# A nanobody interface with ribosomal protein uL24

Binding the exposed strands of bacterial large ribosomal subunit protein uL24 posed a mixed chemical problem. Nonpolar side chains lay among amides, hydroxyls and flexible positive charges, so a binder had to cover hydrophobic surface without depriving the neighboring polar groups of partners.

Target sequence: MKIKKDDNVLVIAGKDRGKTGKVRLVYTAKNRVLVDGVNMAKKHSKARGQVKQAGIIEREAPIEASNVMLLCSKCNKPSRLGDRRLADGKKVRVCKSCGEVID

Starting nanobody (VHH) sequence: EVQLLESGGGEVQPGGSLRLSCAASGFTLDDFLMSWYRQAPGKQREWVSHIFNPTLRLYAESVKGRFTISRDNAKNTLYLQMSSLRAEDTAVYYCARIEFGSHGAEQVWGQGTLVTVKP

Computed backbone of the complex, before any changes:
């Protein structure tokens, strides 16, 4: 998976199509991402320990990584990501639209 | 200086059509994700459409099939063709350029153009 925490993304498919946000978490094994303000779901908060009351809270739920595109901070384009190997052997991500390295 | 200037708003009967324009200056439209948003009185601003290029156009479900986003790069102008207009489409319509900051995507806005669909 090439999408990483703190990337800005555009949702291009699904019920949250059109939303933008920062990636909070990446679930690499599942190929899913958690994006600020995207795929909001209500959860029941159960009573625990000293807390006597449960409530309903809203939290982001993961979405498929294939449903997002990087919003490149260098060229401001929705873009696909590629790989490049640096001289020291490290792989870095590159924006396929402008060719810049993306941290 | 970056500027966005919307025009083309007005009053229309239900089922009617309007074309909104957004003239951009200080940047090239082709380099950015461009958008239309709208805000009805007393409501939050809501997304209407994005365009990056002719094959990457996205629409809110409420306007899909009725609105078409486009641009003319030679005139540096973004358009929204609206048809089959309904009373719920009444709003101030805003052109936006999507830009990124340290805290996620940011937007540069125009001043808006009012569309009124008579009941």
């Amino acid at each position: 998976m090439k999408i990483k925490k703190d990337d800005n993304v555009l949702v291009i498919a699904g019920k949250d199509r059109g939303k933008t946000g920062k990636v909070r978490l990446v679930y690499t094994a599942k190929n899913r991402v958690l994006v600020d303000g995207v795929n909001m779901a209500k959860k029941h908060s159960k009573a625990r320990g000293q807390v006597k009351q449960a409530g309903i809270i809203e939290r982001e739920a993961p979405i498929e990584a294939s449903n997002v595109m990087l919003l490149c901070s260098k060229c401001n384009k929705p873009s696909r990501l590629g790989d490049r190997r640096l001289a020291d052997g490290k792989k870095v991500r590159v924006c396929k639209s402008c060719g810049e390295v993306i941290d | 200086e970056v500027q966005l200037l919307e025009s083309g708003g007005g009053e229309v009967q239900p089922g009617g059509s309007l074309r909104l324009s957004c003239a951009a200056s200080g940047f090239t439209l082709d380099d950015f994700l461009m958008s239309w948003y709208r805000q009805a009185p007393g409501k939050q601003r809501e997304w209407v459409s994005h365009i990056f290029n002719p094959t990457l156009r996205l629409y809110a479900e409420s306007v899909k099939g009725r609105f078409t986003i486009s641009r003319d790069n030679a005139k540096n102008t973004l358009y929204l063709q609206m048809s089959s207009l309904r009373a719920e489409d009444t709003a101030v319509y805003y052109c936006a350029r999507i830009e990124f900051g340290s805290h996620g995507a940011e937007q540069v806005w125009g001043q808006g153009t009012l569309v009124t669909v008579k009941p």

All structures and binding outcomes were computed, and none was measured. Each trial was made on the best design so far, called the working design, and compared with it. Residues were numbered sequentially along each chain, without antibody conventions.

## The binding loops around Asn76 and Pro78 of the target

The first trial introduced L33F/E99N. Binder Leu33 in CDR1 had rested against target Leu10 and Pro78, while Glu99 in CDR3 had grazed target Asn76. Weaker binding was computed for the pair, and it was dropped. The variant could not be placed reliably, so crowding by the larger ring remained a conjecture.

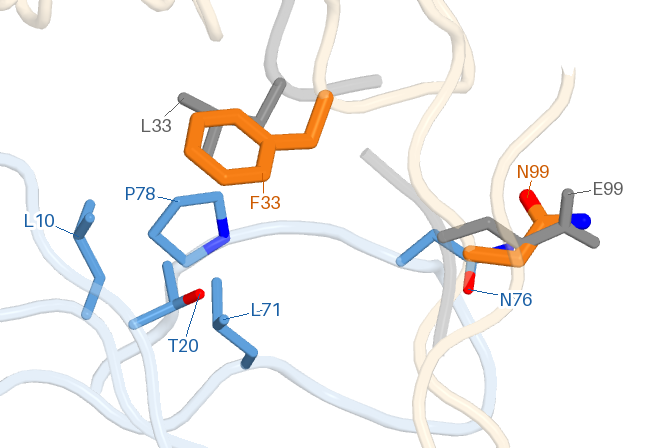
L33F/E99N is shown near target Leu10, Asn76 and Pro78, with old side chains gray, new ones orange and target residues blue. Dashes in these pictures mark polar contacts in a single prediction; the text goes by what most predictions agree on, which may be fewer bonds.

D31L/L33M changed the same leucine along with binder Asp31, which had lightly touched target Cys75, Asn76 and Lys77. With these substitutions, predicted binding went down. Binder Leu31 no longer reached target Lys77, Met33 only brushed target Leu10 and Asn76, and binder Leu58 lost target Leu10. Flexible methionine may have filled the space less well than branched leucine.

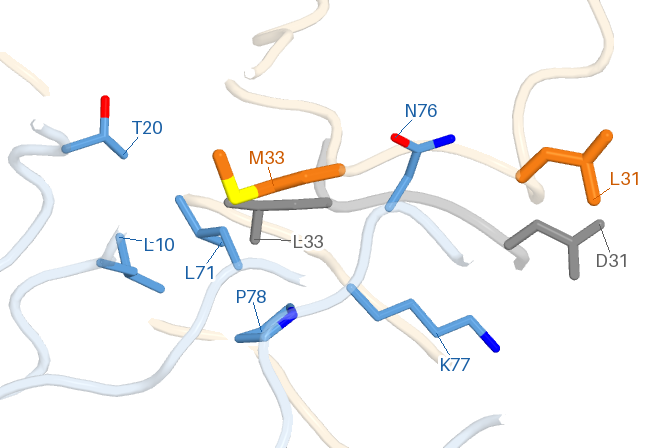
D31L/L33M is shown with target Leu10, Asn76, Lys77 and Pro78.

L58E/F100Y altered binder Leu58, which had covered target Leu10, Ile12 and Arg17, and binder Phe100, which had lain against target Asn8, Leu71, Cys72, Ser73 and Asn76. Affinity was estimated to be far lower than that of the working design, still the starting sequence. No dependable pose emerged. Burying a carboxylate or an added hydroxyl could have been costly, but the two effects were not separated.

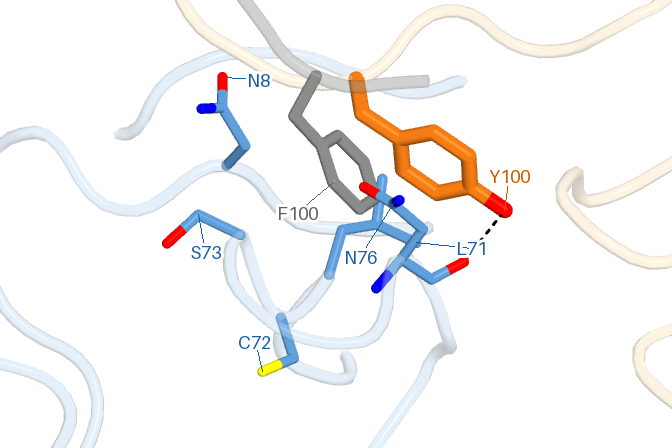
F100Y is shown among target Asn8, Leu71, Cys72, Ser73 and Asn76.

F52S/Q107Y replaced binder Phe52, which had leaned on target Lys77 and Pro78, and binder Gln107, which had no persistent contact. Swapped into the working design, the pair boosted predicted binding and was carried forward. Ser52 retained target Pro78, and Tyr107 just reached target Thr20. Binder Leu33 gave up target Leu10 but formed a backbone-to-backbone hydrogen bond with target Asn76, while the backbone of binder Gly101 bonded to target Asn8. The smaller serine may have let the loops settle into these bonds.

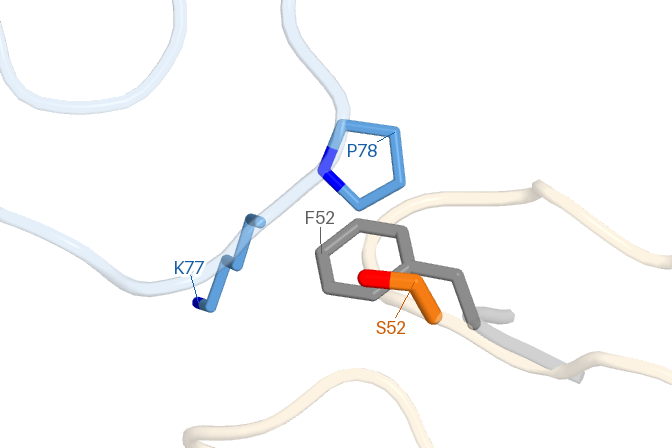
F52S is shown beside target Lys77 and Pro78.

## CDR3 and the flanking contacts

D31G/F100Y changed binder Asp31, still skirting target Cys75, Asn76 and Lys77, and binder Phe100, now against target Thr20 and Leu71. The predicted outlook for binding was strongly negative. Without a credible pose, neither a loosened CDR1 nor a poorly accommodated hydroxyl could be singled out as the cause.

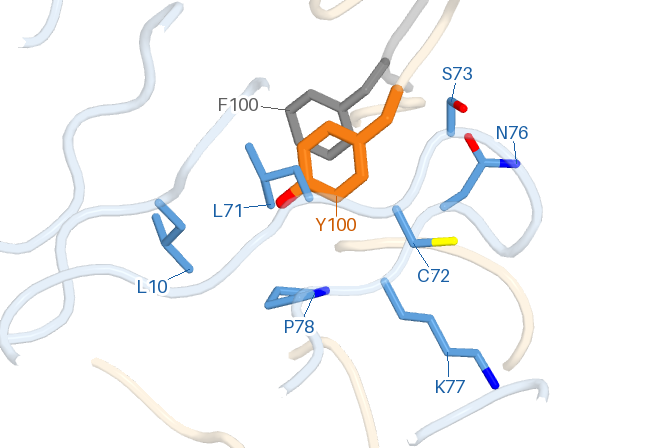
F100Y is shown near target Leu71, Ser73 and Asn76, with the variant laid onto the earlier design's pose.

F100M/G101L replaced that phenylalanine and binder Gly101, whose backbone had bonded to target Asn8. Essentially unaltered binding was computed, and the working design stood. Met100 contacted target Asn8, Leu71 and Ser73 and bonded through its backbone to target Asn76, while binder Tyr107 gained a hydrogen bond to target Thr20. However, Leu101 only grazed target Asn8, and binder Leu58 lost target Arg17, so gains and losses plausibly cancelled.

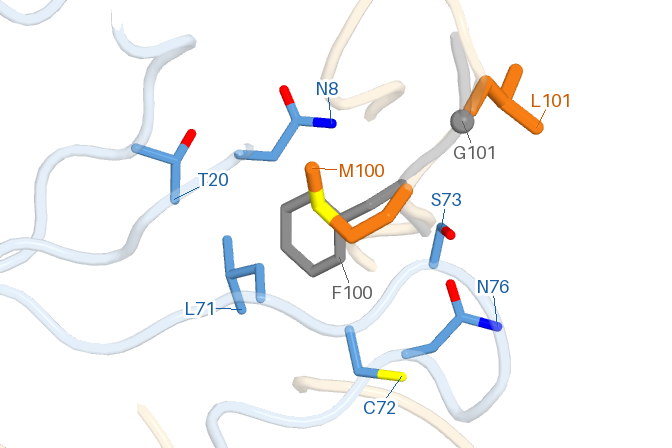
F100M/G101L is shown with target Asn8, Thr20, Leu71, Ser73 and Asn76.

D30E/Y59L involved binder Asp30, at the fringe of target Lys77, and binder Tyr59, whose backbone had bonded to target Arg17. When both were made, predicted binding stayed put, and neither was retained. Both contacts persisted, consistent with a conserved charge at one position and a bond needing no particular side chain at the other.

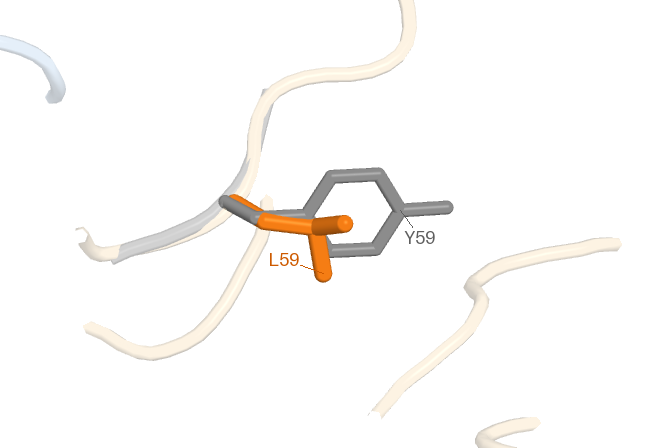
Y59L is shown with no target residue near enough to be drawn.

L56F/F100Y enlarged binder Leu56, which had touched target Pro78, and binder Phe100, over target Thr20 and Leu71. Estimated affinity was close to that of the working design, which was kept. Phe56 additionally reached target Leu10 and Ile12, and Tyr100 added target Asn8, but binder Leu58 lost target Leu10. The wider coverage may have been offset by that loss or by the cost of desolvating the hydroxyl.

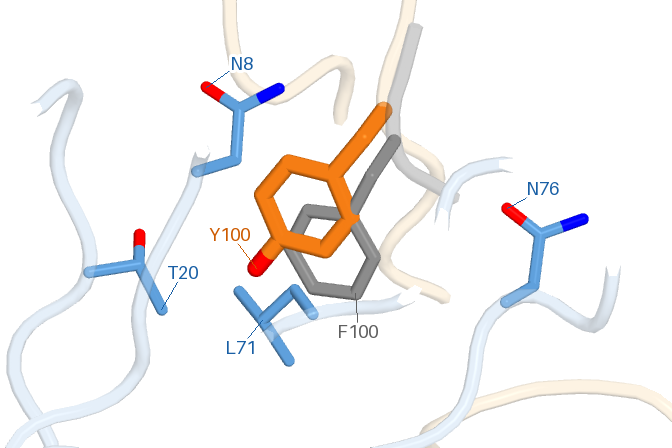
F100Y is shown with target Asn8, Thr20, Leu71 and Asn76.

F100Y/G101R paired the same tyrosine substitution with replacement of binder Gly101, the backbone partner of target Asn8. Introduced into the working design, it impaired modelled binding. Tyr100 lay against target Asn8, Leu71 and Ser73, Arg101 lost the hydrogen bond, and binder Ser102 lost its backbone bond to target Lys22. Disturbance of CDR3 apparently outweighed relief of a like-charge approach between binder Lys64 and target Arg17.

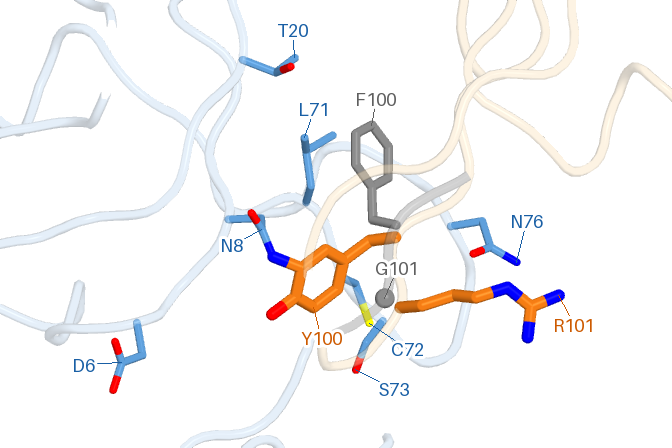
F100Y/G101R is shown near target Asp6, Asn8, Leu71 and Ser73.

L33Y/F100I changed binder Leu33, which had bonded to target Asn76 and rested on target Pro78, and binder Phe100, over target Thr20 and Leu71. The computed binding outlook was sharply unfavorable. No trustworthy pose was obtained. As with L33F, an aromatic ring may have been too bulky here, although the isoleucine could also have contributed.

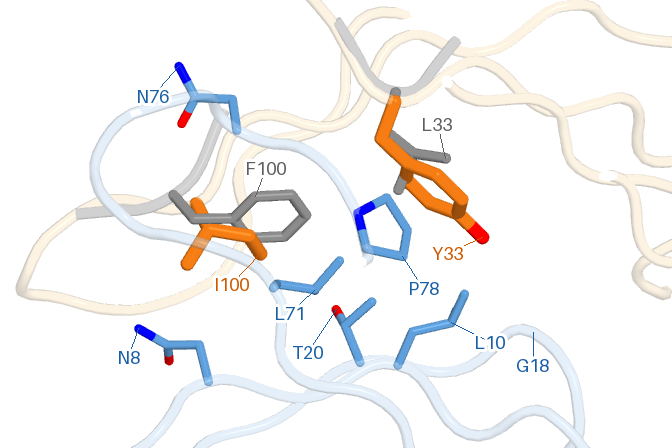
L33Y/F100I is shown with target Leu10, Thr20, Leu71, Asn76 and Pro78.

## The target edge from Cys75 to Pro78

D30N/D31N neutralized two binder aspartates, both marginally touching target Lys77 and the second also target Cys75 and Asn76. Binding was computed to be about the same, and the pair was set aside. The asparagines kept those light contacts, although binder Leu58 lost target Arg17. The negative charges therefore seemed to contribute little, despite the nearby lysine.

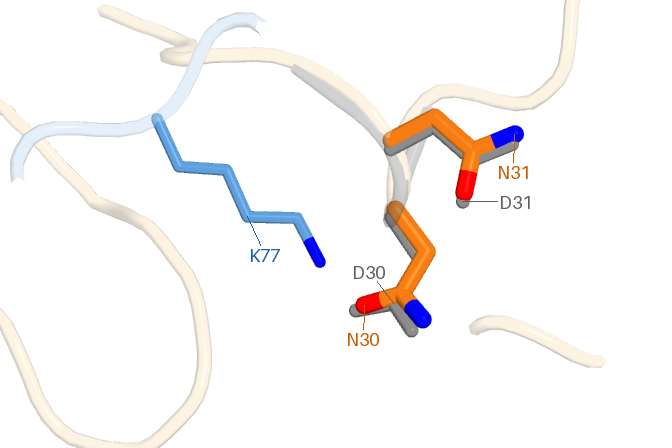
D30N/D31N is shown beside target Lys77.

S52F/E99V replaced binder Ser52, against target Pro78, and binder Glu99, now against target Asn76. With this pair, predicted binding fell. Phe52 regained target Lys77, but Val99 scarcely reached target Asn76, and binder Leu33 lost both its backbone bond to that residue and its contact with target Pro78. This supported, without isolating, the inference that a small residue at binder position 52 helped CDR1 seat.

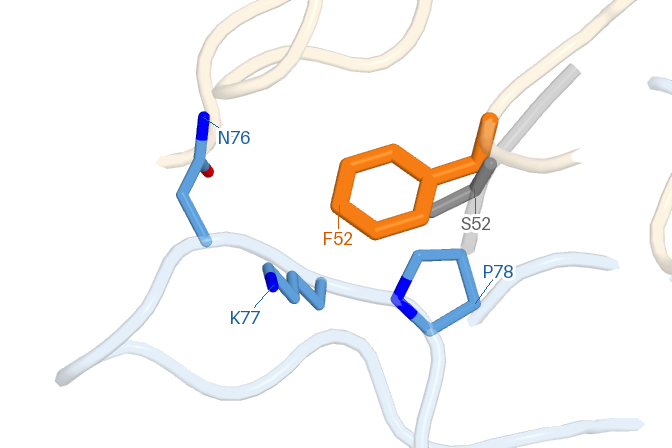
S52F is shown with target Asn76, Lys77 and Pro78.

E99L/G101Q again changed binder Glu99 beside target Asn76, together with binder Gly101, bonded to target Asn8. Estimated affinity remained near that of the working design, which stayed in place. Leu99 and Gln101 preserved both interactions, while binder Phe100 traded target Thr20 for Asn76. Neither the charge nor the glycine appeared essential.

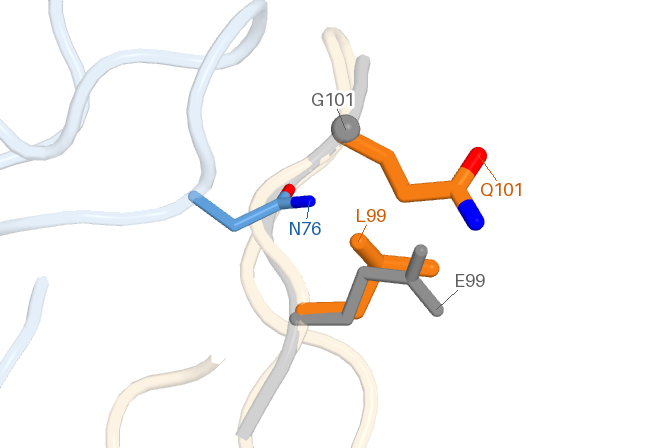
E99L/G101Q is shown near target Asn76.

## The hydrophobic patch and its polar neighbors

L56F/S102K replaced binder Leu56, on target Pro78, and binder Ser102, whose backbone had bonded to target Lys22. Placed in the working design, the pair strengthened predicted binding and was adopted. Phe56 spanned target Leu10, Ile12, Met69 and Pro78, taking over the first from binder Leu58, while Lys102 kept the backbone bond. Broader hydrophobic burial was a plausible reason, but L56F had brought no net gain alongside F100Y, so the accompanying substitution mattered.

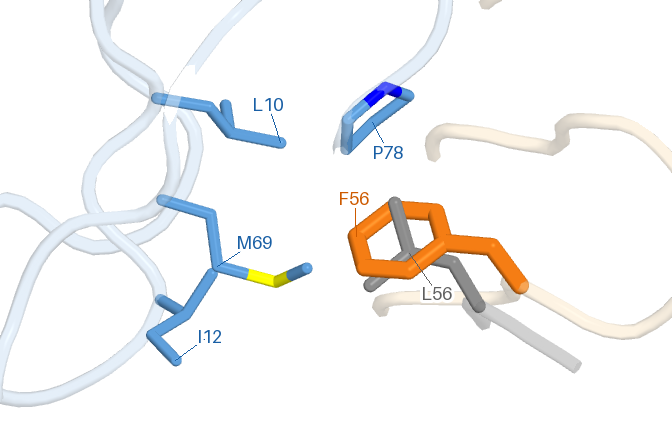
L56F is shown against target Leu10, Ile12, Met69 and Pro78.

P54D/G101S changed binder Pro54, which lacked any lasting contact, and binder Gly101, still bonded to target Asn8. The predicted binding outlook was neutral, and neither substitution was kept. Asp54 remained unengaged and Ser101 preserved the bond, which probably explained the tolerance. A new backbone bond from binder Asp30 to target Lys77 brought no evident benefit.

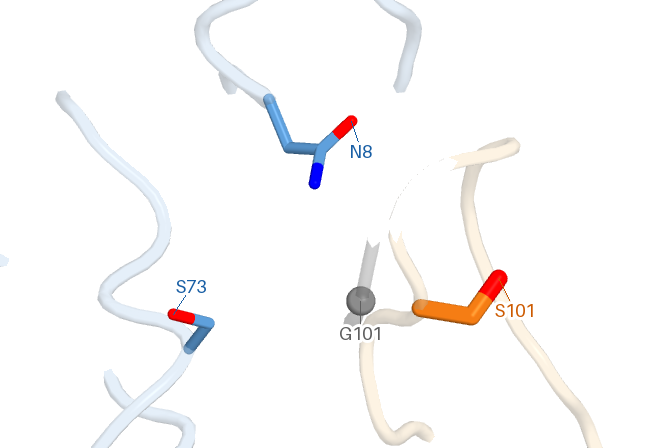
G101S is shown with target Asn8 and Ser73.

F100T/K102R replaced binder Phe100, which by then had contacted target Asn8, Thr20 and Leu71 and bonded through its backbone to target Asn76, and binder Lys102, the partner of target Lys22. Tighter binding was computed, and this became the working design. Thr100 sat against target Leu71 and Ser73, kept the backbone bond and added a further hydrogen bond to target Asn76. Arg102 preserved the bond to target Lys22, and binder Ala105 settled onto target Thr20. A compact hydroxyl-bearing residue may have suited this partly polar surface, though arginine's share was unresolved.

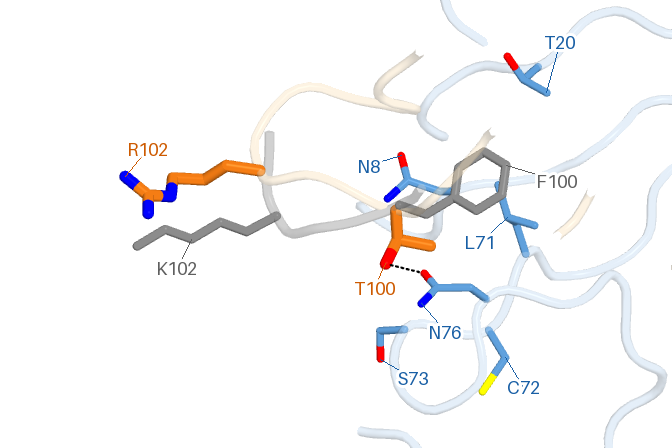
F100T/K102R is shown near target Thr20, Leu71, Ser73 and Asn76.

## CDR3 and its neighboring loops

T100F/A105I enlarged binder Thr100, at target Leu71, Ser73 and Asn76, and binder Ala105, on target Thr20. Making both lowered predicted binding. The loop now occupied a different site: Phe100 met target Ile12 and Met69 and bonded through its backbone to target Arg17, while Ile105 met target Met69 and Pro78. Binder Phe56 lost target Ile12, and binder Glu99 lost target Asn76. The added bulk may have drawn CDR3 onto the patch that CDR2 had covered.

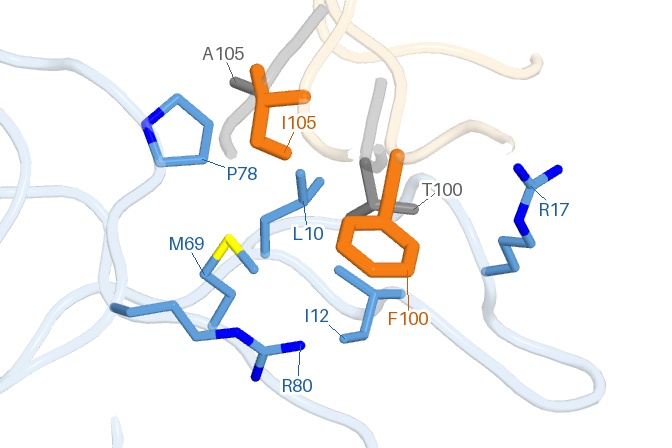
T100F/A105I is shown near target Ile12, Arg17, Met69 and Pro78, with the old binder laid onto the new pose.

F32S/T100F changed two binder residues adjoining target Asn76: Phe32 had pressed against it, and Thr100 had hydrogen-bonded to it. Affinity was estimated to be far below that of the working design. The pose was uncertain, so weakening of the hold on this asparagine from both loops was only a tentative explanation.

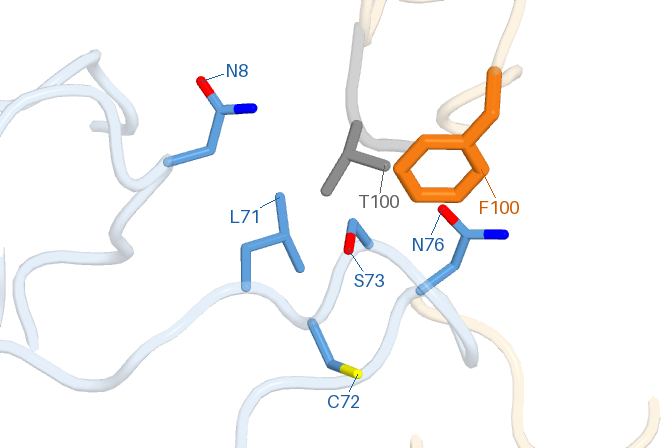
T100F is shown near target Leu71, Ser73 and Asn76, with the variant laid onto the earlier design's pose.

Y59Q/R102N replaced binder Tyr59 and Arg102, whose backbones had bonded to target Arg17 and Lys22, respectively. Swapped into the working design, the pair did not appreciably alter predicted binding and was not retained. The nanobody nevertheless adopted another pose, with Gln59 disengaged and Asn102 grazing target Arg80. These contacts did not explain the similar outcome.

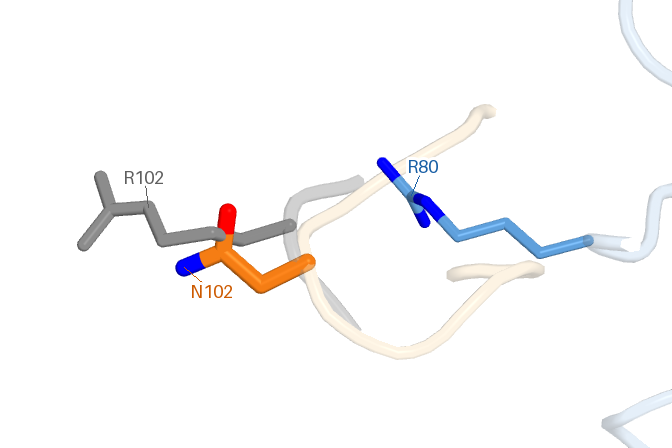
R102N is shown near target Arg80, with the old binder laid onto the new pose.

## The interface as a whole

The best design carried F52S/L56F/F100T/S102R/Q107Y. It was predicted to bind far better than the starting nanobody, and its interface was modelled with confidence.

Final sequence: EVQLLESGGGEVQPGGSLRLSCAASGFTLDDFLMSWYRQAPGKQREWVSHISNPTFRLYAESVKGRFTISRDNAKNTLYLQMSSLRAEDTAVYYCARIETGRHGAEYVWGQGTLVTVKP

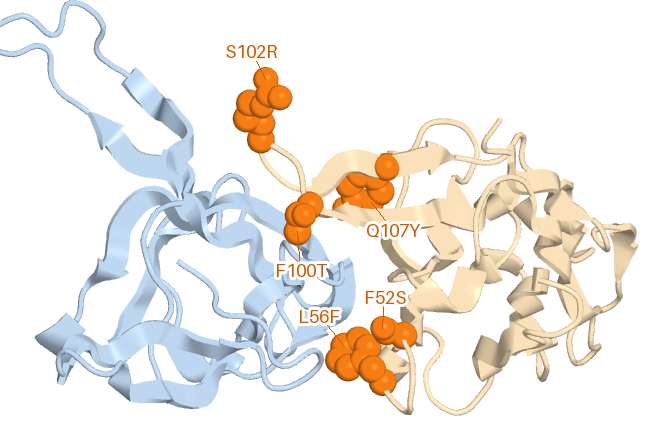
The whole final complex is shown with the target pale blue, the binder pale orange and side chains differing from the start as orange spheres.

The predictions favored a hydrophobic center surrounded by hydrogen bonds, although paired substitutions left individual contributions inferred. Aromatic Phe56 and aliphatic Leu33 and Leu58 of the binder together covered target Leu10, Ile12, Met69 and Pro78, with a small serine alongside at binder position 52. Binder Phe32, Leu33, Glu99 and a compact, polar Thr100 converged on target Asn76. Binder Trp47 and His50, never varied, lay against target Gly18, and the equally untested binder Glu61 formed a salt bridge with target Arg17. A small Ala105 and a hydrogen-bonding Tyr107 on the binder met target Thr20.

Binder positions 59, 101 and 102 bonded through their backbones and accepted several side chains, while the charges at 30, 31 and 99 seemed dispensable. The predictions disfavored pairs that replaced binder Leu33 or Phe32, put a charge at 58 or arginine at 101, placed glycine or leucine at 31, or added bulk at 52 or 105. No pair that introduced tyrosine or restored phenylalanine at 100 improved predicted binding. Overall, they favored a large nonpolar side chain over the hydrophobic patch and compact ones where the loops approached the target's polar groups.